# Designing a Minibinder for a Bacterial Pterin Pyrophosphokinase

The target is 2-amino-4-hydroxy-6-hydroxymethyldihydropteridine pyrophosphokinase from Acidiferrobacter, an enzyme of folate biosynthesis. The sequence used may be one domain of it.

Target sequence: MRPAVDAIVGLGGNLGDTAATLSAAREALSGLPQTTLVAASSLYQTAAIGGQRQPDYLNAVCRLQTALTPEGLADALFAIEKRLGRVRTGVRNEPRAIDIDLLYYEGVIREDPALRLPHPRLQERAFVLYPWVEIMPDFRIPGLGALADLGQAVRDQRVERLDRQW

The binder is a helical minibinder of 87 residues.

Starting binder sequence: VKLTERQVEELYNIFKALMRALFKIRQDYRNGKISHRRYVRLVRRAFRKFVRDIRRFLRKHPHARNYRPLQRAIRRALREVKRLLRE

This is the structural model for those sequences.
């Protein structure tokens, strides 16, 4: 049996009742085998990327303790995405019910572009860093540095923490 | 050969789209929603889109042809598709 390690999962969406969909995803994460949901951030709101007439994005980050492999966890995340109503692919920046991304897996650095860990460009994005800092303020990402410092470096990005329950 | 974080993310998204499509196709087949003939057709379609997306990426970033993690990931994707087509 593998020891449980930290895994950080990003949730995002901007279609339909987004907060309800993200809440359903959080619930599904807590039910994964060999996995415990340790913490979930507040919801954060950003403007839709790409300048299309779309609702703003809601984002959150969840901390898991898991004994699933990185590949096993990624497969489970795909299953949750499919169950919760991913409607279309192939159109860049189209609205989606939910995206679930594996951002970080303790002890693993992967260059494989099919499952890059840590997730590419996460250090450039306030909508990842702000919710992550909320739940792990003293964390340091191996090879990237203190999470709080990374968040400060992207403070010019407009990301609003919501008081909204989810 | 090294790629920028943006280039790695573009590749990540191309591979993720293939994995998501194949996962859905396999689920539909295992749940009896599609015939084996339609399953094969859909797997081939998903892989053709993946090849098209990779070719477009390589046209924009020709040096990436020599990025060995990409070469290995493409070989793994091809092996997985071949395995699925034998199911």
């Amino acid at each position: 049996m593998r020891p449980a390690v930290d895994a950080i999962v990003g949730l995002g969406g901007n279609l339909g009742d987004t907060a309800a969909t993200l809440s359903a995803a959080r619930e599904a994460l807590s039910g994964l085998p060999q996995t415990t949901l340790v913490a979930a951030s507040s919801l954060y709101q950003t403007a839709a990327i790409g300048g299309q007439r779309q609702p703003d994005y809601l984002n959150a980050v969840c901390r898991l303790q898991t004994a699933l492999t990185p590949e096993g966890l990624a497969d489970a995340l795909f299953a949750i995405e499919k169950r919760l109503g991913r409607v279309r692919t192939g159109v860049r920046n189209e609205p989606r019910a939910i995206d679930i991304d594996l951002l970080y897996y303790e002890g693993v650095i992967r260059e494989d572009p099919a499952l890059r860990l840590p997730h590419p460009r996460l250090q450039e994005r306030a909508f990842v860093l702000y919710p992550w800092v909320e739940i792990m303020p003293d964390f340091r990402i191996p090879g990237l540095g203190a999470l709080a410092d990374l968040g400060q470096a992207v403070r010019d990005q407009r990301v609003e923490r919501l008081d909204r329950q989810w | 050969v090294k790629l920028t974080e943006r280039q790695v993310e573009e590749l990540y998204n191309i591979f993720k789209a293939l994995m998501r499509a194949l996962f859905k196709i396999r689920q539909d087949y295992r749940n009896g929603k599609i015939s084996h003939r339609r399953y094969v057709r859909l797997v081939r379609r998903a892989f053709r889109k993946f090849v098209r997306d990779i070719r477009r990426f390589l046209r924009k970033h020709p040096h990436a042809r020599n990025y060995r993690p990409l070469q290995r990931a493409i070989r793994r994707a091809l092996r997985e598709v071949k395995r699925l087509l034998r199911e």

The site poses a mixed chemical problem. Acidic target residues (E81, D99, D101, E111, D112) lie among basic ones (K82, R96, R116, R121, R125), and between them are greasy patches around F78, P113, A114 and P120. A binder has to match each charge with its opposite and still cover the greasy surface. Helix 1 of the starting binder supplies most of the contacts, and helix 4 adds a few near E111, D112 and P113.

Every structure and every binding effect described here is a computed prediction, and nothing has been measured.

Each design below changes the parent sequence, meaning the best-ranked sequence so far.

## 1. V8F and K33E

The first design makes two substitutions in the starting binder: V8F in helix 1 and K33E in a loop. It ranks higher than the parent sequence, and both changes are carried forward. V8 rests against target R116 and P120. In the model, F8 keeps those neighbors and also reaches E111 and P113. The larger aromatic side chain probably helps by covering more surface. Residue 33 has no steady target contact before or after, so its share in the gain is unclear.

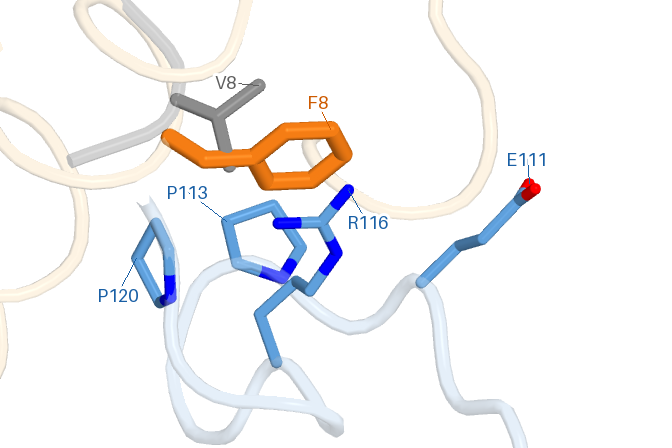
Close-up of V8F, with the old side chain in gray, the new one in orange and target residues E111, P113, R116 and P120 in blue. Each close-up shows one of several predicted models, with close polar atoms joined by dashes; the discussion ignores those that don't recur across predictions.

## 2. E5M and Y67F

This design places E5M near the start of helix 1 and Y67F in the loop before helix 4. Predicted affinity decreases sharply, and the parent sequence stays. E5 forms a salt bridge with target R116 and hydrogen bonds to Q123 and the backbone of R121. M5 still lies against R116, P120 and R121, but it has no charge to offer. At the other site, Y67 hydrogen-bonds to E111, both side chain and backbone, while F67 only grazes E111 and P113. Lost polar pairing is a likely cause, though the two substitutions cannot be separated here.

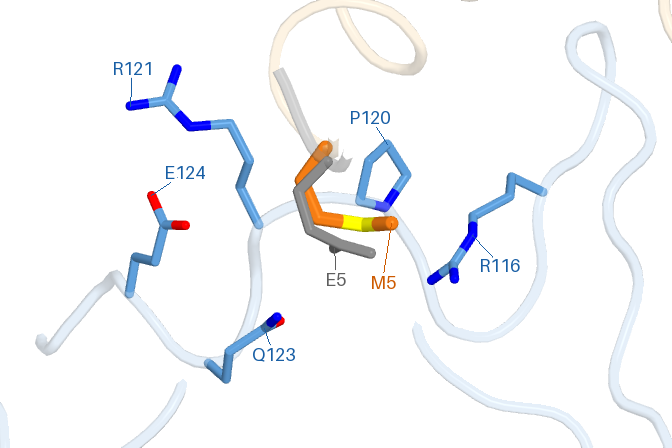
Close-up of E5M with target residues R116, P120, R121, Q123 and E124.

## 3. R6H, R20Y and A73K

Two substitutions fall in helix 1, R6H and R20Y, and one in helix 4, A73K. Together they are predicted to be strongly harmful, so none is kept. The parent's R20 lies over target F78 and K82 and forms salt bridges with E81 and D99. R6 sits near the like-charged R121, and A73 has only marginal contact with D112 and P113. The variant's modelled position is too uncertain to read new contacts from. Tyrosine cannot replace the positive charge of R20, which may account for part of the loss.

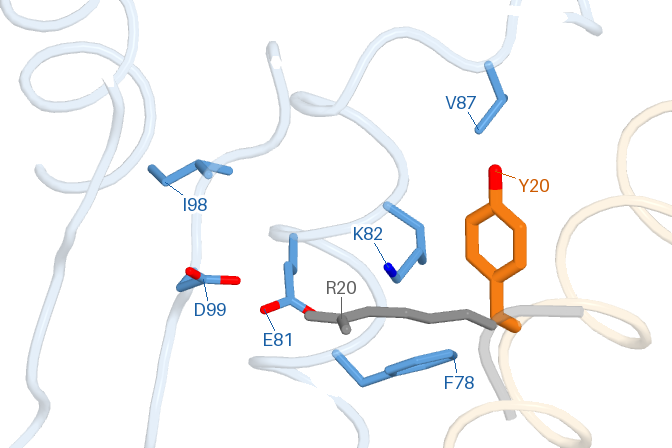
Close-up of R20Y with target residues F78, E81, K82 and D99 among those drawn.

## 4. E5M and F8Q

Both substitutions are in helix 1, one turn apart. The design ranks far lower than the parent sequence and is set aside. M5 keeps only slight contact with target R116, P120, R121 and Q123, in place of E5's salt bridge and hydrogen bonds. F8 covers E111, P113, R116 and P120, whereas Q8 is left with a hydrogen bond to R116. Elsewhere, K16 loses its salt bridge with E81. The design gives up both a charge and a greasy surface, and either loss could matter.

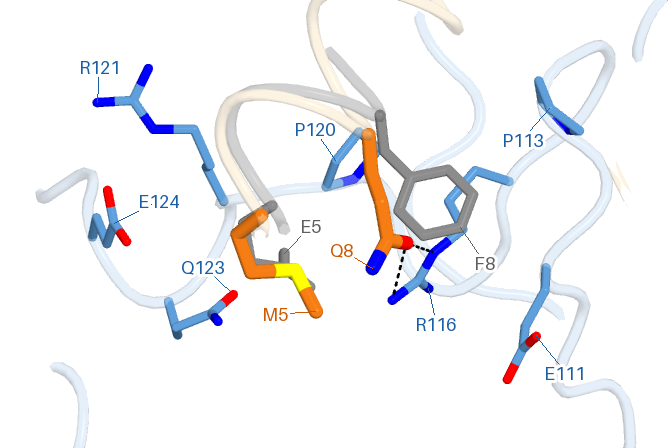
Close-up of E5M and F8Q with target residues E111, P113, R116, P120, R121, Q123 and E124.

## 5. K16R and L70T

K16R is in the middle of helix 1, and L70T is in helix 4. The pair is predicted to impair binding severely, and the parent sequence is unchanged. K16 forms salt bridges with target E81 and D101 and a hydrogen bond to the backbone of I100, while L70 rests against P113. No dependable placement is available for the new side chains. Arginine keeps the positive charge, so charge loss is not the explanation at 16. Threonine is smaller and more polar than leucine, which may weaken the cover over P113.

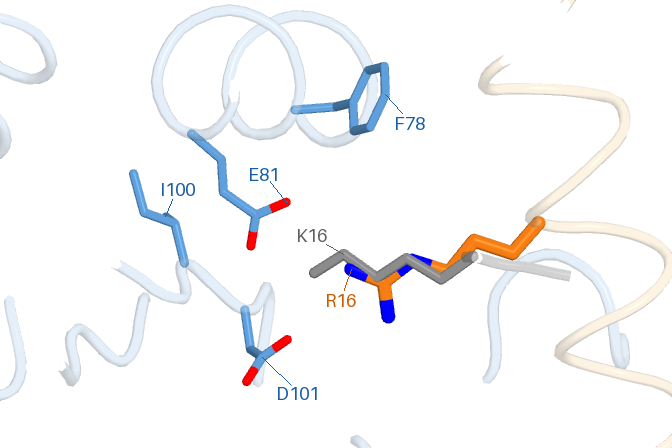
Close-up of K16R with target residues F78, E81, I100 and D101.

## 6. F23M

This single substitution is in the second half of helix 1. It ranks lower than the parent sequence and is not carried forward. F23 lies against target F78 and K82, and M23 touches the same two residues, so the list of contacts does not explain the drop. One possible reason is that methionine lacks the aromatic ring that phenylalanine can offer to F78.

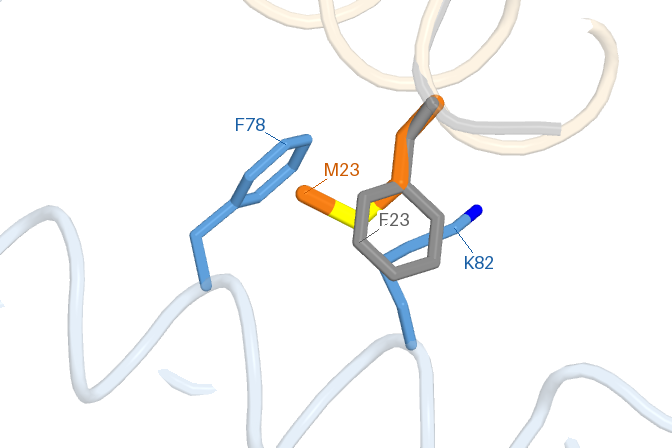
Close-up of F23M with target residues F78 and K82.

## 7. K24F

The neighboring position in helix 1 changes from lysine to phenylalanine. Predicted affinity increases, and F24 joins the parent sequence. K24 has no steady target contact, but F24 settles against F78, E81 and K82. Around it, F23 gains contact with A79 and K16 with F78, while F8 loses P113 and Y12 loses D101. A greasy aromatic side chain probably suits the area around F78 better than a lysine that has no partner there.

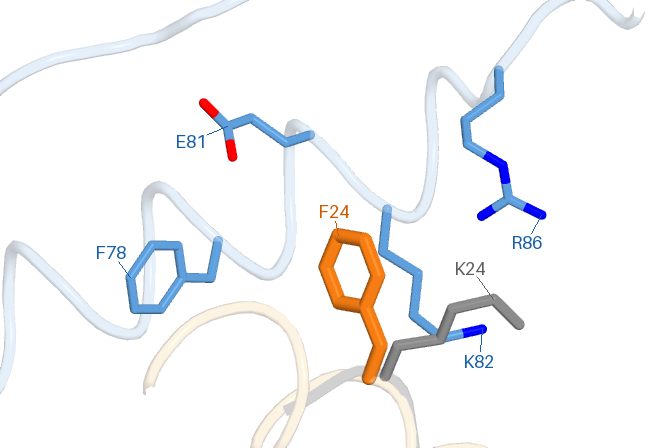
Close-up of K24F, the old binder laid onto the new pose, with target residues F78, E81, K82 and R86.

## 8. E5K, L11K and F15Y

All three substitutions lie along helix 1. The combination is predicted to be very harmful, and the parent sequence stands. E5 pairs with target R116 and hydrogen-bonds to the backbone of R121, L11 covers P113, and F15 covers P113 and A114. The model does not place the altered side chains reliably. Even so, K5 would bring a positive charge toward arginines, and K11 would put a charge where a greasy residue had been. The design cannot show which change costs most.

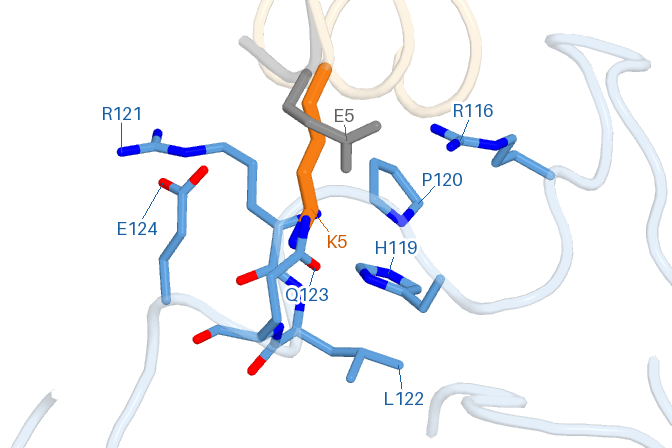
Close-up of E5K, the variant laid onto the earlier design's pose, with target residues R116, P120, R121, Q123 and E124 among those drawn.

## 9. R6E

This substitution reverses the charge at position 6 in helix 1. It is predicted to be harmless, ranking about level with the parent sequence, which keeps R6. R6 sits close to target R121, a pairing of like charges. E6 has the opposite charge but makes only faint contact with R121. Relief of repulsion may be offset by how little the new side chain touches.

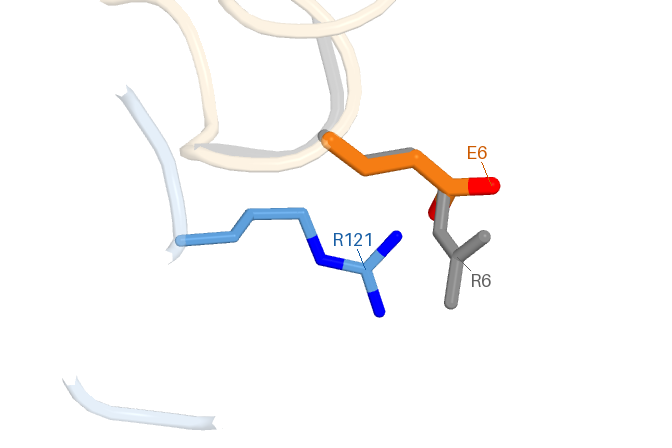
Close-up of R6E with target residue R121.

## 10. F50L

F50 is in helix 2, away from the target. Replacing it with leucine is predicted to impair binding severely, and F50 is retained. Neither side chain has a steady target contact. Among the interface residues, F8 loses P120, L11 loses P113 and Y12 loses its hydrogen bond to D101, although F8 and A73 both gain contact with P113. These shifts do not clearly explain so large a drop. An effect on the binder's own packing is possible, but the contacts cannot confirm it.

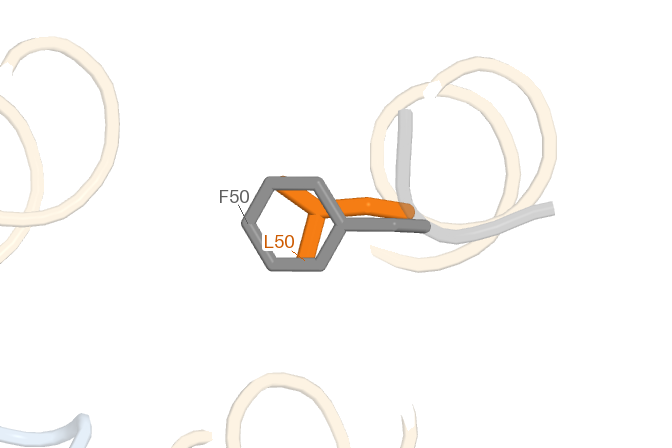
Close-up of F50L, with no target residue close enough to be drawn.

## 11. E5K

Here the charge reversal at position 5 of helix 1 is made alone. The design ranks far lower than the parent sequence, so E5 remains. E5 forms a salt bridge with target R116 and a hydrogen bond to the backbone of R121. The position of K5 is not modelled with confidence, but a positive side chain near R116 and R121 would be expected to repel rather than pair. Since nothing else changes, this predicted loss belongs to position 5.

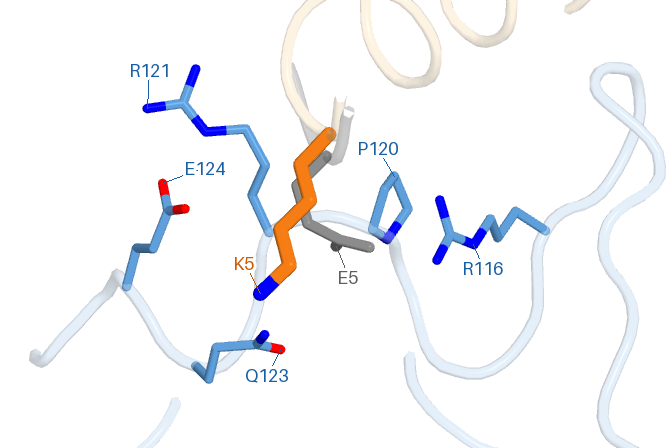
Close-up of E5K with target residues R116, P120, R121, Q123 and E124.

## 12. E5L, F8M and A73K

Two helix 1 substitutions, E5L and F8M, are joined by A73K in helix 4. Predicted affinity decreases by a large margin, and nothing is carried forward. The parent has E5 paired with target R116, F8 resting on E111, R116 and P120, and A73 just touching D112, P113 and A114. The variant's contacts cannot be read with confidence. Leucine has no charge for R116, a plausible contributor, but the three effects remain mixed.

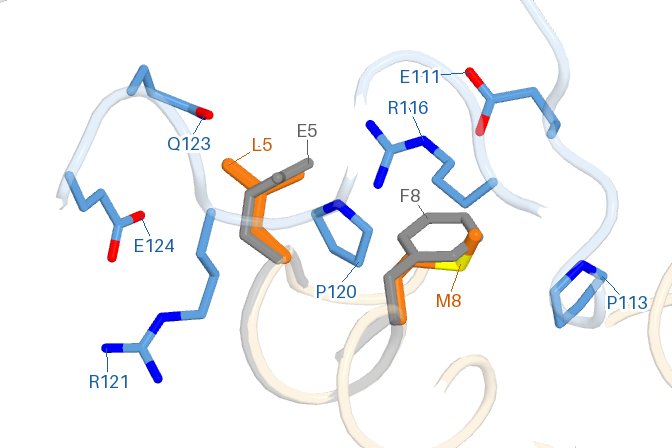
Close-up of E5L and F8M, the variant laid onto the earlier design's pose, with target residues E111, P113, R116, P120, R121, Q123 and E124.

## 13. E9L, P69Y and R76L

E9L is in helix 1, while P69Y and R76L are in helix 4. The set is predicted to be strongly harmful, and the parent sequence is kept. E9 lies against target P120 and R121 and forms salt bridges with R121 and R125. R76 forms one with D112, and P69 makes slight contact with E111 and P113. The new side chains have no trustworthy placement. Two charged residues become greasy leucines, so lost salt bridges are a reasonable suspect.

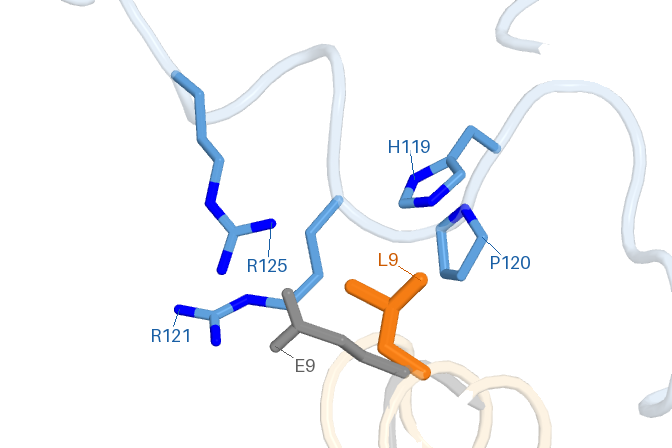
Close-up of E9L, the variant laid onto the earlier design's pose, with target residues H119, P120, R121 and R125.

## 14. L70F and R76Y

Both substitutions are in helix 4. The design ranks lower than the parent sequence, which therefore stays. L70 rests on target P113, but the larger F70 only brushes it. R76 has a salt bridge with D112, and Y76 finds no steady target contact. In helix 1, K16 also loses its salt bridge with E81. The missing positive charge opposite D112 may contribute, although the design does not isolate it.

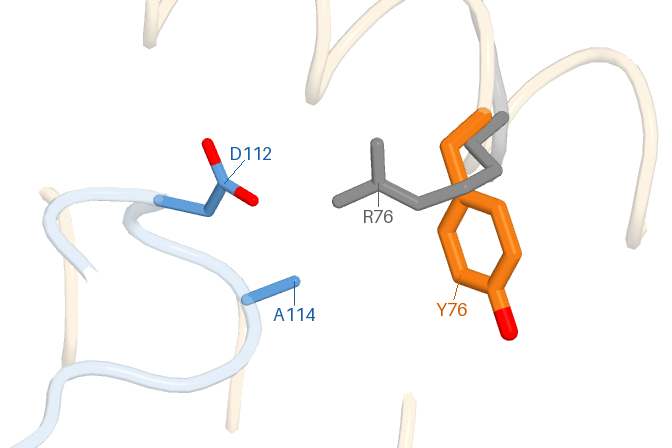
Close-up of R76Y with target residues D112 and A114.

## 15. E5Y

Position 5 in helix 1 is changed alone, from glutamate to tyrosine. The substitution is predicted to be very harmful and is not kept. Y5 lies against target R121 and Q123, but the salt bridge with R116 and the hydrogen bond to the backbone of R121 are gone. F8 also loses contact with E111 and P120. Contact by an aromatic ring apparently does not make up for the missing negative charge.

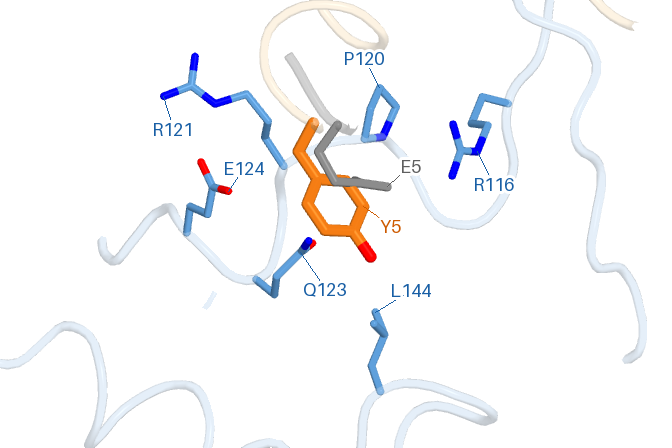
Close-up of E5Y with target residues R116, P120, R121, Q123 and E124 among those drawn.

## 16. E5Q, Y12H and L70Y

E5Q and Y12H are in helix 1, and L70Y is in helix 4. Together they rank far below the parent sequence, which is unchanged. E5 pairs with target R116. Y12 hydrogen-bonds to D101 and rests on L115, H119 and P120, while L70 covers P113. The variant is not placed with confidence. Glutamine is close to glutamate in size but carries no charge, so the loss may lie partly there; the other two changes could also contribute.

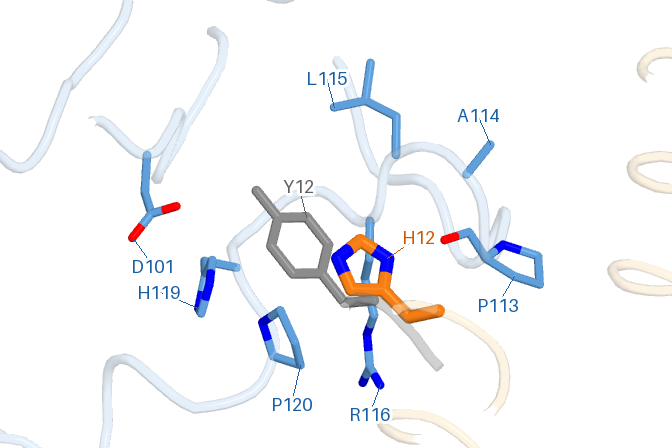
Close-up of Y12H with target residues D101, P113, A114, L115, R116, H119 and P120.

## 17. R6E, F8H and Y67F

This design combines R6E and F8H in helix 1 with Y67F in the loop before helix 4. It is predicted to improve binding, and all three substitutions enter the parent sequence. E6 now rests against target R121, its opposite in charge, though it also sits near the like-charged E124. H8 keeps R116 but gives up E111 and P120. F67 lies against E111, which Y67 only grazed, and P69 and A73 gain contact with E111 and P113. Better charge matching at R121 may help, but the gain belongs to the group.

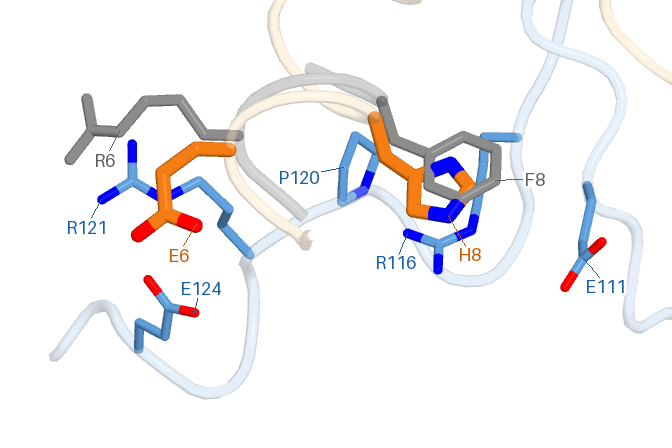
Close-up of F8H and R6E with target residues E111, R116, P120, R121 and E124.

## 18. E5Q, R20Y and F67N

E5Q and R20Y are in helix 1, and F67N is in the loop before helix 4. Predicted affinity decreases greatly, and the parent sequence remains as it was. E5 holds target R116, Q123 and the backbone of R121. R20 forms salt bridges with E81 and D99 while lying over F78 and R96, and F67 rests on E111. New contacts cannot be read reliably. Both Q5 and Y20 lack the charges they replace, a likely but unseparated source of the loss.

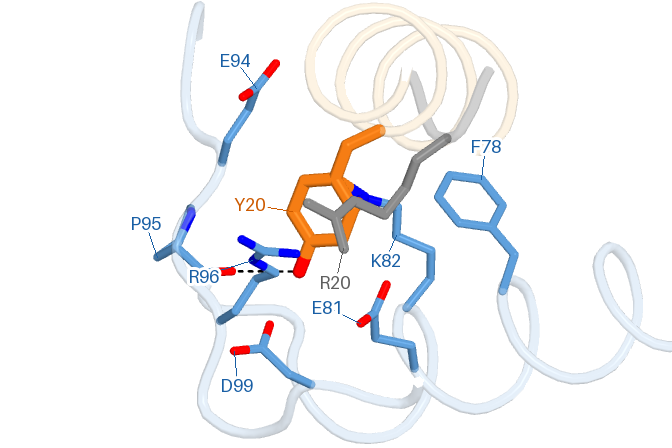
Close-up of R20Y with target residues F78, E81, K82, R96 and D99 among those drawn.

## The best-ranked sequence

The overall best is the design from section 17. It differs from the starting binder by R6E, V8H, K24F, K33E and Y67F, and its predicted affinity is far higher.

Final binder sequence: VKLTEEQHEELYNIFKALMRALFFIRQDYRNGEISHRRYVRLVRRAFRKFVRDIRRFLRKHPHARNFRPLQRAIRRALREVKRLLRE

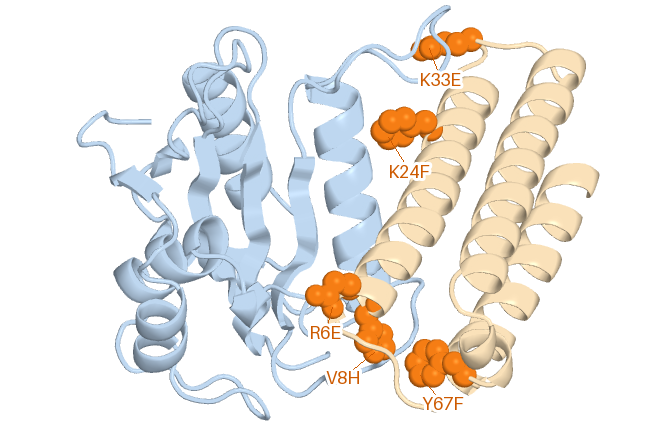
The whole final complex, with the target in pale blue, the binder in pale orange and the side chains that differ from the start as orange spheres.

## What this target wants from a binder

The predictions favor a helix 1 whose charges mirror those of the target. Position 5 carries the clearest lesson: it needs glutamate, facing target R116 and R121. Lysine and tyrosine each fail there alone, and methionine, leucine and glutamine appear only in losing combinations. E9, facing R121 and R125, looks valuable for the same reason, but its one replacement came with other changes. At position 6, glutamate is tolerated alone and belongs to a group that gains.

Farther along the helix, the target's acids call for positive side chains. R20 faces E81 and D99, and K16 faces E81 and D101. Every design that alters either one ranks far lower, always with other substitutions present. In helix 4, R76 opposite D112 fits the same pattern, with the same doubt.

Around target F78, the predictions favor aromatic side chains: F24 is better than lysine, and F23 is better than methionine, each tested alone. Near P113, L11, F15 and L70 supply greasy cover, and no design that changes them ranks higher. Position 8 is more flexible, since phenylalanine and then histidine both arrive in improved groups. Phenylalanine at 67 appears in one group that gains and one that loses, so its own effect is open.

What to avoid, then, is a positive charge near R116 and R121, the loss of a charge that already has a partner, and the assumption that residues away from the interface are free to change. F50 touches nothing on the target, yet the predictions strongly favor leaving it alone.